A minibinder against a GPW/gp25 family protein

The binder covers a surface of this GPW/gp25 family protein formed by an exposed strand edge and the helical face beside it. Every effect on binding described here, like every structure, is computed rather than measured.

Target sequence: MTNLNEITYIDWQLKLNAIGGVAEGADDINQCIAIILLTKKGSVPHRPTFGSDIYKYIDYPINEATPNIVREATDAITMWETRIKINSIEVEIEESILTVKVEWTLKDSNANGVAEVSYDTTA

Starting binder, 65 residues: PSRRFKFEIQIIENGIYGLSSVYEDEDEEYFWAVVDKNGNVEYGYADSEEEAEQLKAEAKAKLLQ

Predicted starting complex, target first:
Amino acid sequence: MTNLNEITYIDWQLKLNAIGGVAEGADDINQCIAIILLTKKGSVPHRPTFGSDIYKYIDYPINEATPNIVREATDAITMWETRIKINSIEVEIEESILTVKVEWTLKDSNANGVAEVSYDTTA
Amino acid sequence: PSRRFKFEIQIIENGIYGLSSVYEDEDEEYFWAVVDKNGNVEYGYADSEEEAEQLKAEAKAKLLQ
Repeated sequence: MTNLNEITYIDWQLKLNAIGGVAEGADDINQCIAIILLTKKGSVPHRPTFGSDIYKYIDYPINEATPNIVREATDAITMWETRIKINSIEVEIEESILTVKVEWTLKDSNANGVAEVSYDTTA
Repeated sequence: PSRRFKFEIQIIENGIYGLSSVYEDEDEEYFWAVVDKNGNVEYGYADSEEEAEQLKAEAKAKLLQ
């Protein structure tokens, strides 16, 4: 189980945002998006809806998996990272690694970035 | 062998997502899909962006039933 470590990481990220809100821009957002996507829904005590269900689809046939991964990533990020607007999502599989890349733009400016997470499909 | 899909996200309506790929390998086809909140998917390939949009609209109607 990774629940306690992920809870600690999320708490650390939230504290960092509160302390260093002037300094972290895109790196903060990319870390937040990565945490949202990599955390399994139901794995955070007292926040059962935090995270994503992407992990349920990584072993599906790719043409069925990819739309569900994109929907789930979009829903999870939109719910939990409200500072950005998603421009596009890429799903790639190379050598048993599924990679999700999220291109985003800040709602309050023209700043943009790309967050990336990877899953091992052969576990 | 590697497989890649790059999607631009289109929220069509009522929690149904329309997806279009701007890349297709050797056949220059447009991959399209629609997916709902329950994970139901309709997908296929089209010869043009215009055909893909029509196919997504038809597939959306199937998912709304």

The binder's first strand pairs with the target's edge, with R3, F5 and F7 making backbone hydrogen bonds to target I93, V91 and I89. The rest of its four-stranded sheet lies over the helical face: L19, A33, V35 and V41 surround target P67, while Y17 reaches target R71, T74 and D75. Each step starts from the best design so far, called the reference, and is judged against it.

Step 1. E8T with L19I is predicted to preserve affinity at about the level of the reference. Binder I19 rests on target P67 and V70 just as leucine does, suggesting that either aliphatic shape suits this nonpolar patch. Position 8 gives up only a glancing contact with target S88. Neither substitution is kept.

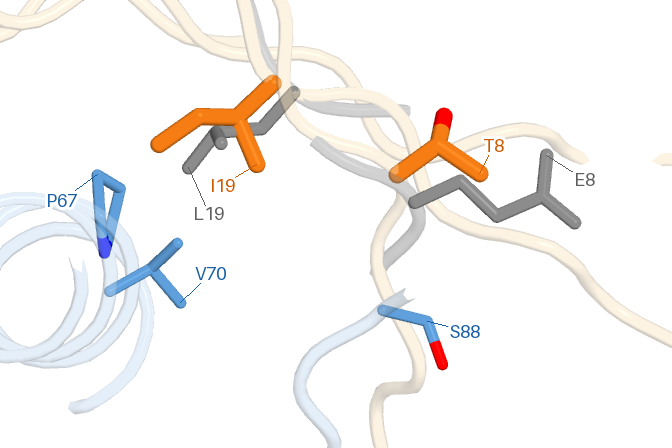
L19I and E8T beside target P67, V70 and S88, with old side chains gray, new ones orange and target residues blue. Each close-up shows one of several predicted models, with close polar atoms joined by dashes; some don't hold up in repeat predictions, and the text doesn't count them.

Step 2. With D36L and Y45G, modelled binding drops sharply. In the reference, the D36 backbone hydrogen-bonds to target R71 and Y45 grazes target N63. The variant cannot be placed reliably. Glycine in a strand may destabilize the sheet, but the two effects cannot be separated.

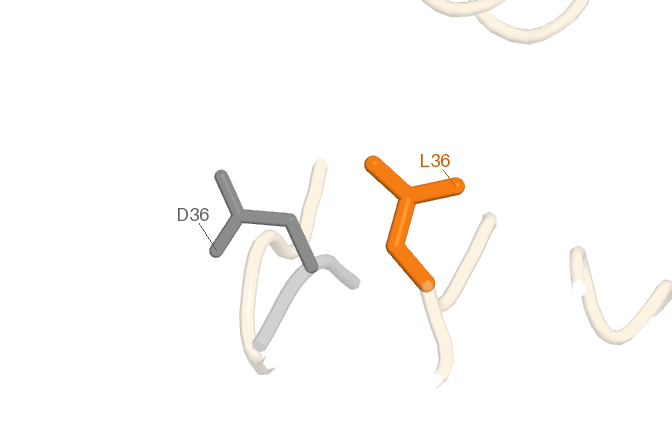
D36L, with no target residue near enough to be drawn.

Step 3. Introducing F31I and K37M greatly decreases predicted affinity. Binder F31 normally lies against target N63, while K37, in a loop, only brushes target R71. No trustworthy arrangement emerges for the variant, so the loss of the broad aromatic face is only a possible cause.

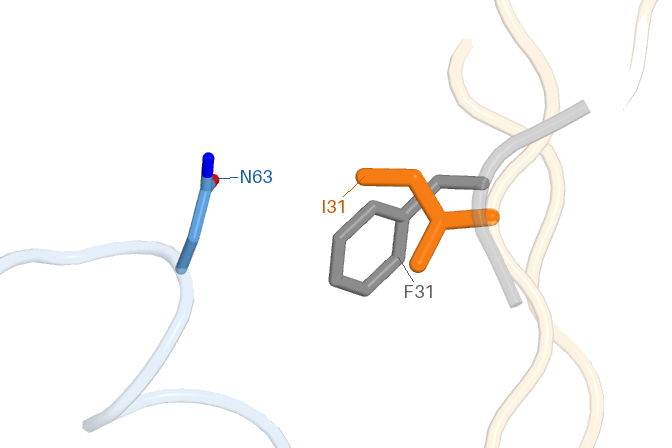
F31I beside target N63.

Step 4. R4F with K6N is predicted to reduce affinity severely. In the reference, R4 lies against target E92 and K6 forms a salt bridge with target E90. The variant's placement is uncertain, but removing two positive charges beside this acidic strand is plausibly costly.

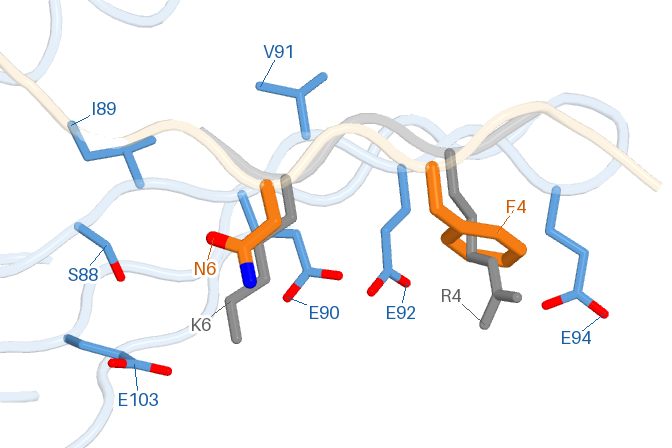
R4F and K6N along the target strand, including E90, E92 and E94.

Step 5. With F7Q and A33V, computed binding falls steeply, and the binder finds no well-defined position. The original F7 covers target T66 and V70, and A33 sits against target P67. Glutamine would bring a polar amide into a largely nonpolar contact, and valine might crowd the proline; either could be responsible.

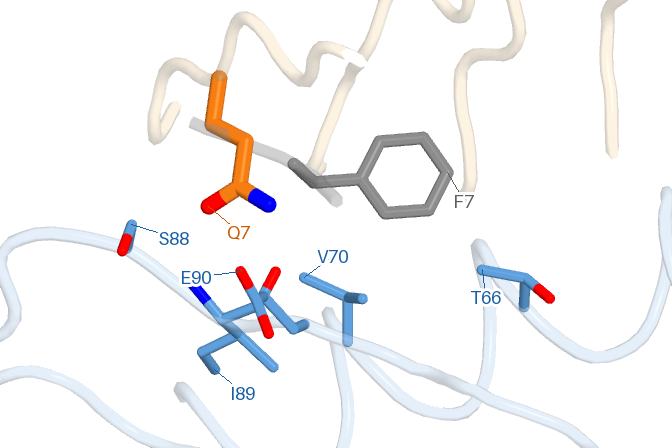
F7Q overlaid on the reference pose, with target T66, V70 and I89.

Step 6. Introducing I11L and A52V greatly increases predicted affinity, and this variant becomes the reference. Neither position, in the binder's first strand and its helix respectively, holds a steady target contact before or after. Binder F31 gains contact with target P67, but it also does so in step 1 without benefit. The contacts do not explain the gain; better packing within the binder is one guess.

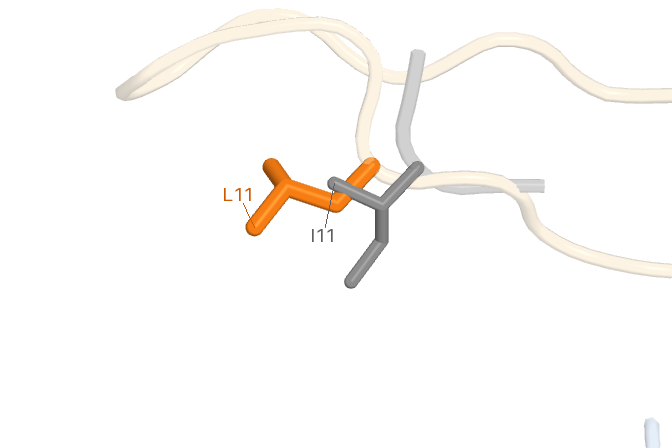
I11L, with no target residue within drawing range.

Step 7. F5Y with V35T is predicted to reduce affinity greatly. Y5 keeps the packing on target I62 and T66 and adds a hydrogen bond to target N63. T35 gains one to target R71 but leaves target N68, which also loses its bond to the binder's G39 backbone. The new hydrogen bonds may not repay the cost of taking hydroxyl groups out of water.

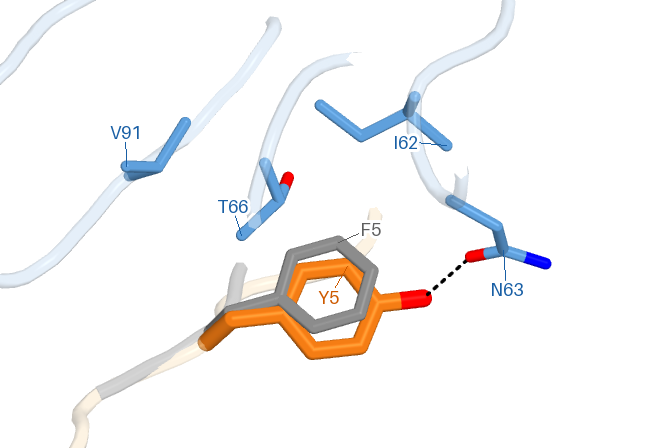
F5Y among target I62, N63, T66 and V91.

Step 8. With F7M and E8N, modelled binding rises, and both substitutions are carried forward. M7 retains the contacts with target T66 and V70 and the backbone bond to target I89. N8 lightly touches target N87 and S88, where the glutamate has no steady partner, and binder Y43 picks up target E64. Flexible, nonpolar methionine may fit better than the ring, though the credit belongs to the pair.

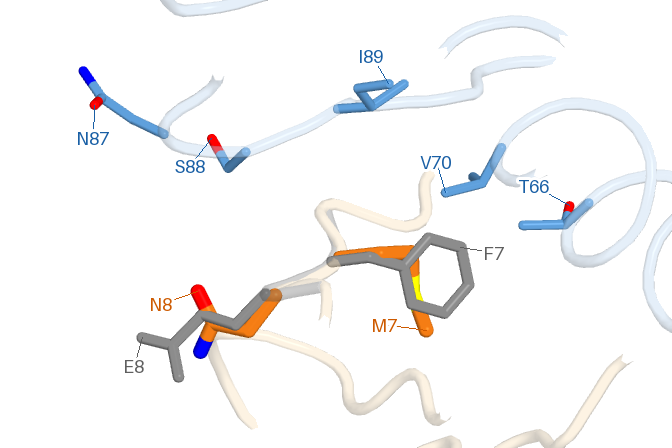
F7M and E8N with target T66, V70, N87, S88 and I89.

Step 9. Introducing S2K and F5M decreases predicted affinity. Position 2 trades its contact with target E94 for a salt bridge to target E92, and M5 keeps the partners of phenylalanine, target I62, T66 and V91. The contacts offer no clear cause, although methionine may fill this site less well than a rigid ring.

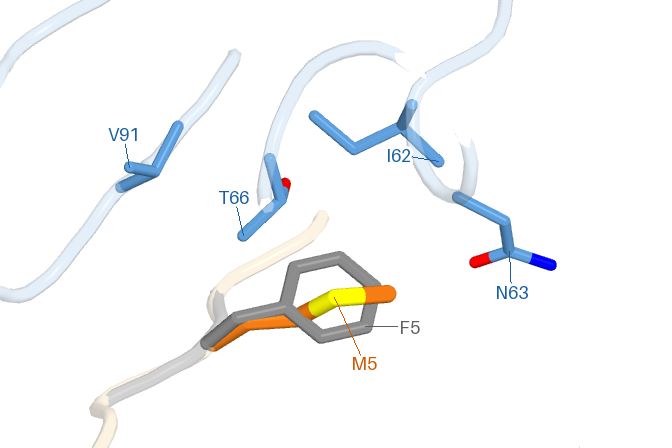
F5M among target I62, N63, T66 and V91.

Step 10. F5L with G39S is predicted to leave affinity about the same, so the reference stands. L5 still meets target T66 but no longer reaches I62. Where G39 bonds only to target N68, serine hydrogen-bonds to target Y57, N68 and R71. A loss at one site may offset a gain at the other, or both substitutions may be neutral.

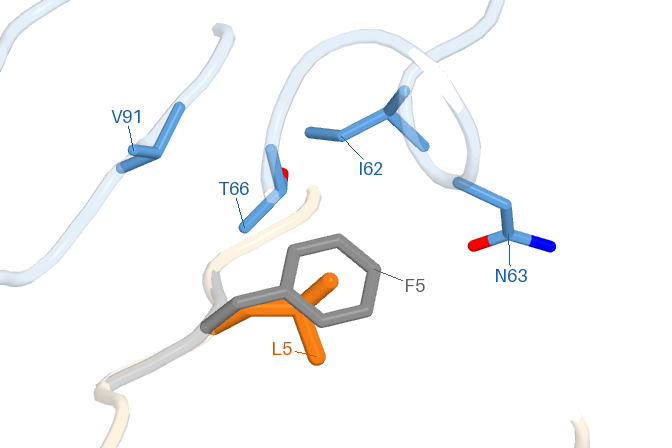
F5L with target I62, N63, T66 and V91.

Step 11. With R4V and F5A, computed binding drops sharply. Valine still touches target E90 and E92 but cannot make the arginine's salt bridge to E90. Alanine loses target I62 and T66, and the backbone bonds to target V91 and I93 disappear too. These side chains seem to help hold the paired strands together.

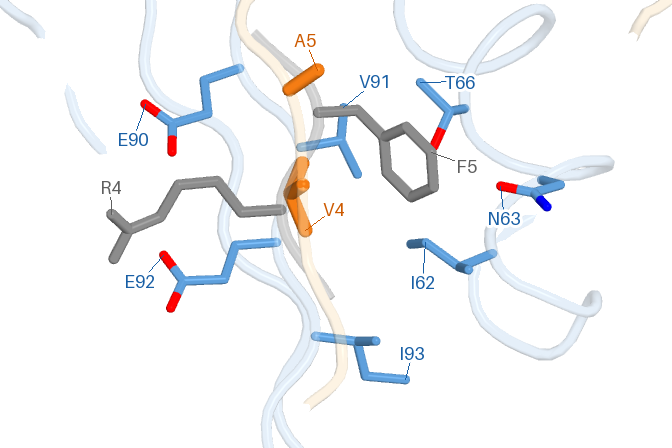
F5A and R4V with target I62, T66, E90 and E92.

Step 12. Introducing F5T and Y17R greatly decreases predicted affinity, leaving no dependable model of the complex. Threonine offers target I62 and T66 much less nonpolar surface than phenylalanine. Arginine replaces a ring that lies across target R71, T74 and D75, and could be repelled by R71. Both may contribute.

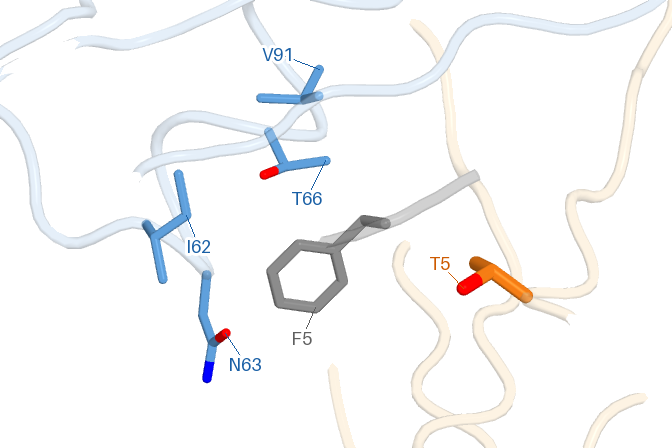
F5T overlaid on the reference pose, with target I62, N63, T66 and V91.

Step 13. D36N with V41I is predicted to reduce affinity. N36 keeps the backbone bond to target R71, and I41 adds target E64 to the existing contact with P67. The contacts alone do not account for the decline; losing a negative charge near R71 or crowding the helical face might.

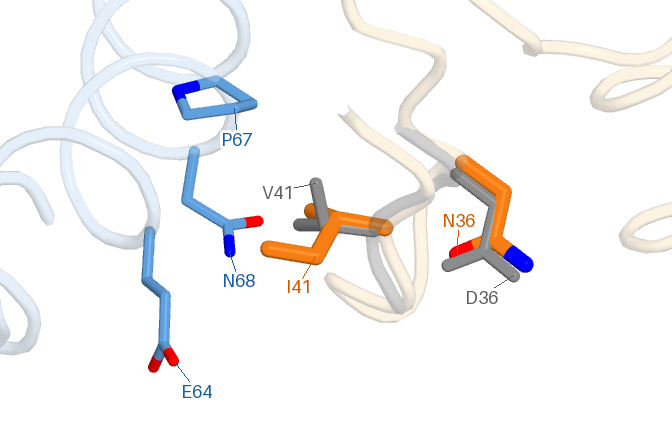
V41I and D36N with target E64, P67 and N68.

Step 14. With I12Y and N38D, modelled binding rises, and the pair joins the reference. Neither position steadily touches the target before or after, though binder S2 gains a hydrogen bond to target E92. The new negative charge in the loop might complement target R71 from a distance, but no direct contact explains the result.

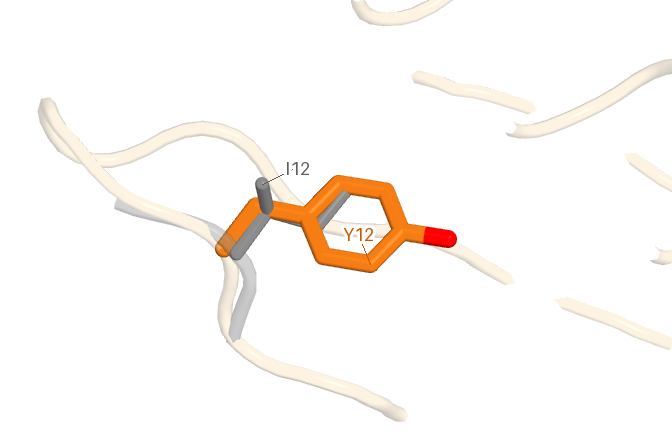
I12Y, with no target residue close enough to appear.

Step 15. Introducing R3G and F31I greatly decreases predicted affinity. G3 keeps the backbone bond to target I93 but loses the packing against it, I31 falls away from target N63, and binder S2 lets go of target E92 and E94. F31I also features in step 3, which casts suspicion on it, although glycine could itself loosen the first strand.

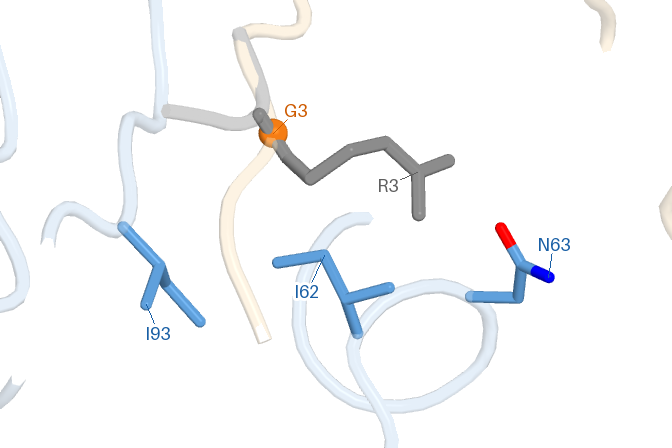
R3G with target I62, N63 and I93.

Step 16. F31N with D36Y is predicted to reduce affinity severely. N31 only skims target N63, and Y36 loses the backbone bond to target R71. The binder shifts, so that target I93 pairs with binder F5 instead of R3. Substitutions in the third strand thus appear able to upset the register of the first.

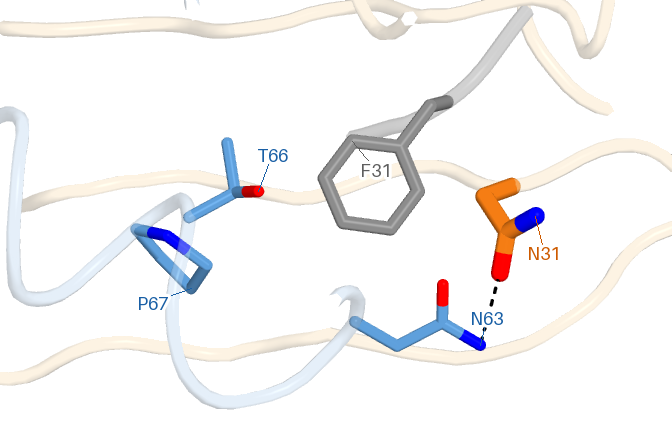
F31N with target N63, T66 and P67.

Step 17. With R4L and I9A, computed binding drops. Leucine stays against target E90 and E92 but forfeits the salt bridge. I9 nestles against target V70 and I89, whereas alanine scarcely reaches V70 and T74. Lost charge pairing and a gap in the nonpolar packing are both reasonable explanations.

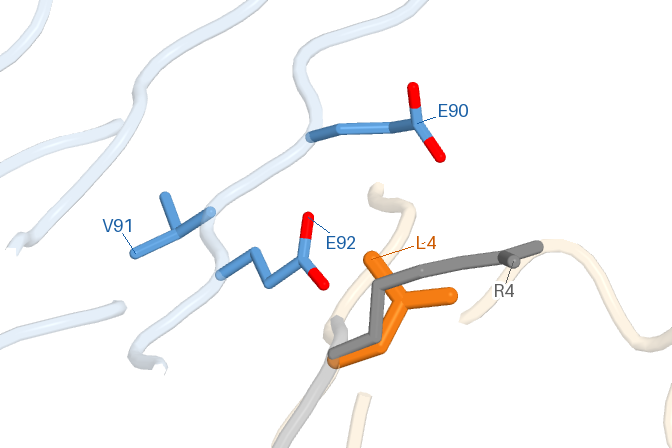
R4L beside target E90, V91 and E92.

Step 18. Introducing R3K and Y17N greatly decreases predicted affinity, and the variant has no reliable placement. Lysine preserves the charge of R3, which lies against target I93. Asparagine is probably too short to replace the tyrosine's packing on target R71 and T74 and its hydrogen bond to D75. That makes Y17N the likelier cause, in keeping with step 12, though it is never tested alone.

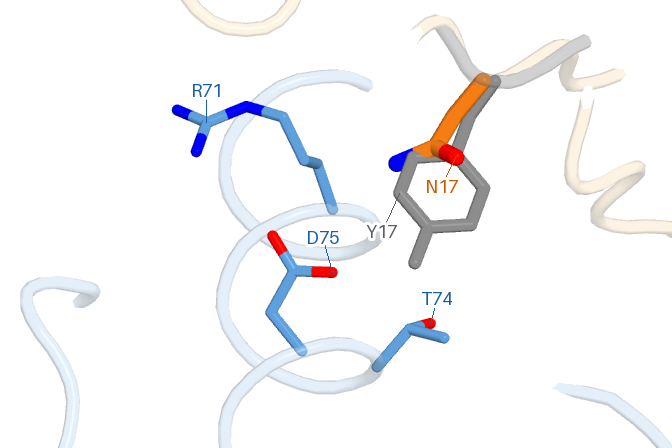
Y17N overlaid on the reference pose, with target R71, T74 and D75.

The best design is the reference from step 14. It carries F7M, E8N, I11L, I12Y, N38D and A52V, and is predicted to bind far better than the starting binder, with a confidently modelled interface.

Final sequence: PSRRFKMNIQLYENGIYGLSSVYEDEDEEYFWAVVDKDGNVEYGYADSEEEVEQLKAEAKAKLLQ

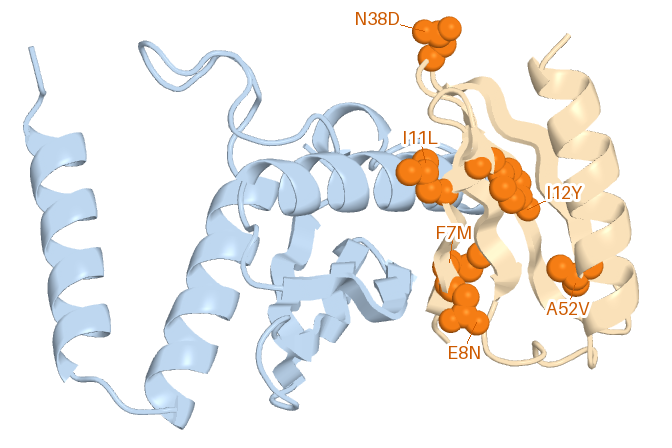
The final complex, with the target pale blue, the binder pale orange and side chains that differ from the start as orange spheres.

The predictions favor a binder that pairs with the target's strand edge through positions 3, 5 and 7 and covers the adjoining helical face with nonpolar side chains. That means phenylalanine at 5 against target I62 and T66, methionine at 7 and isoleucine at 9 against target V70, and aliphatic residues at 19, 33, 35 and 41 around target P67. At the margins they favor tyrosine at 17 for target R71 and D75, phenylalanine at 31 for target N63, positive charges at 4 and 6 facing the target's glutamates, and aspartate at 36 with its backbone bonded to target R71.

Because the substitutions come in pairs, these individual preferences are inferences. The predictions argue against shrinking the nonpolar anchors or making them polar, removing the first strand's positive charges, and putting glycine in place of strand side chains. An extra hydrogen bond or salt bridge does not assure better predicted binding, while positions with no steady target contact are worth exploring.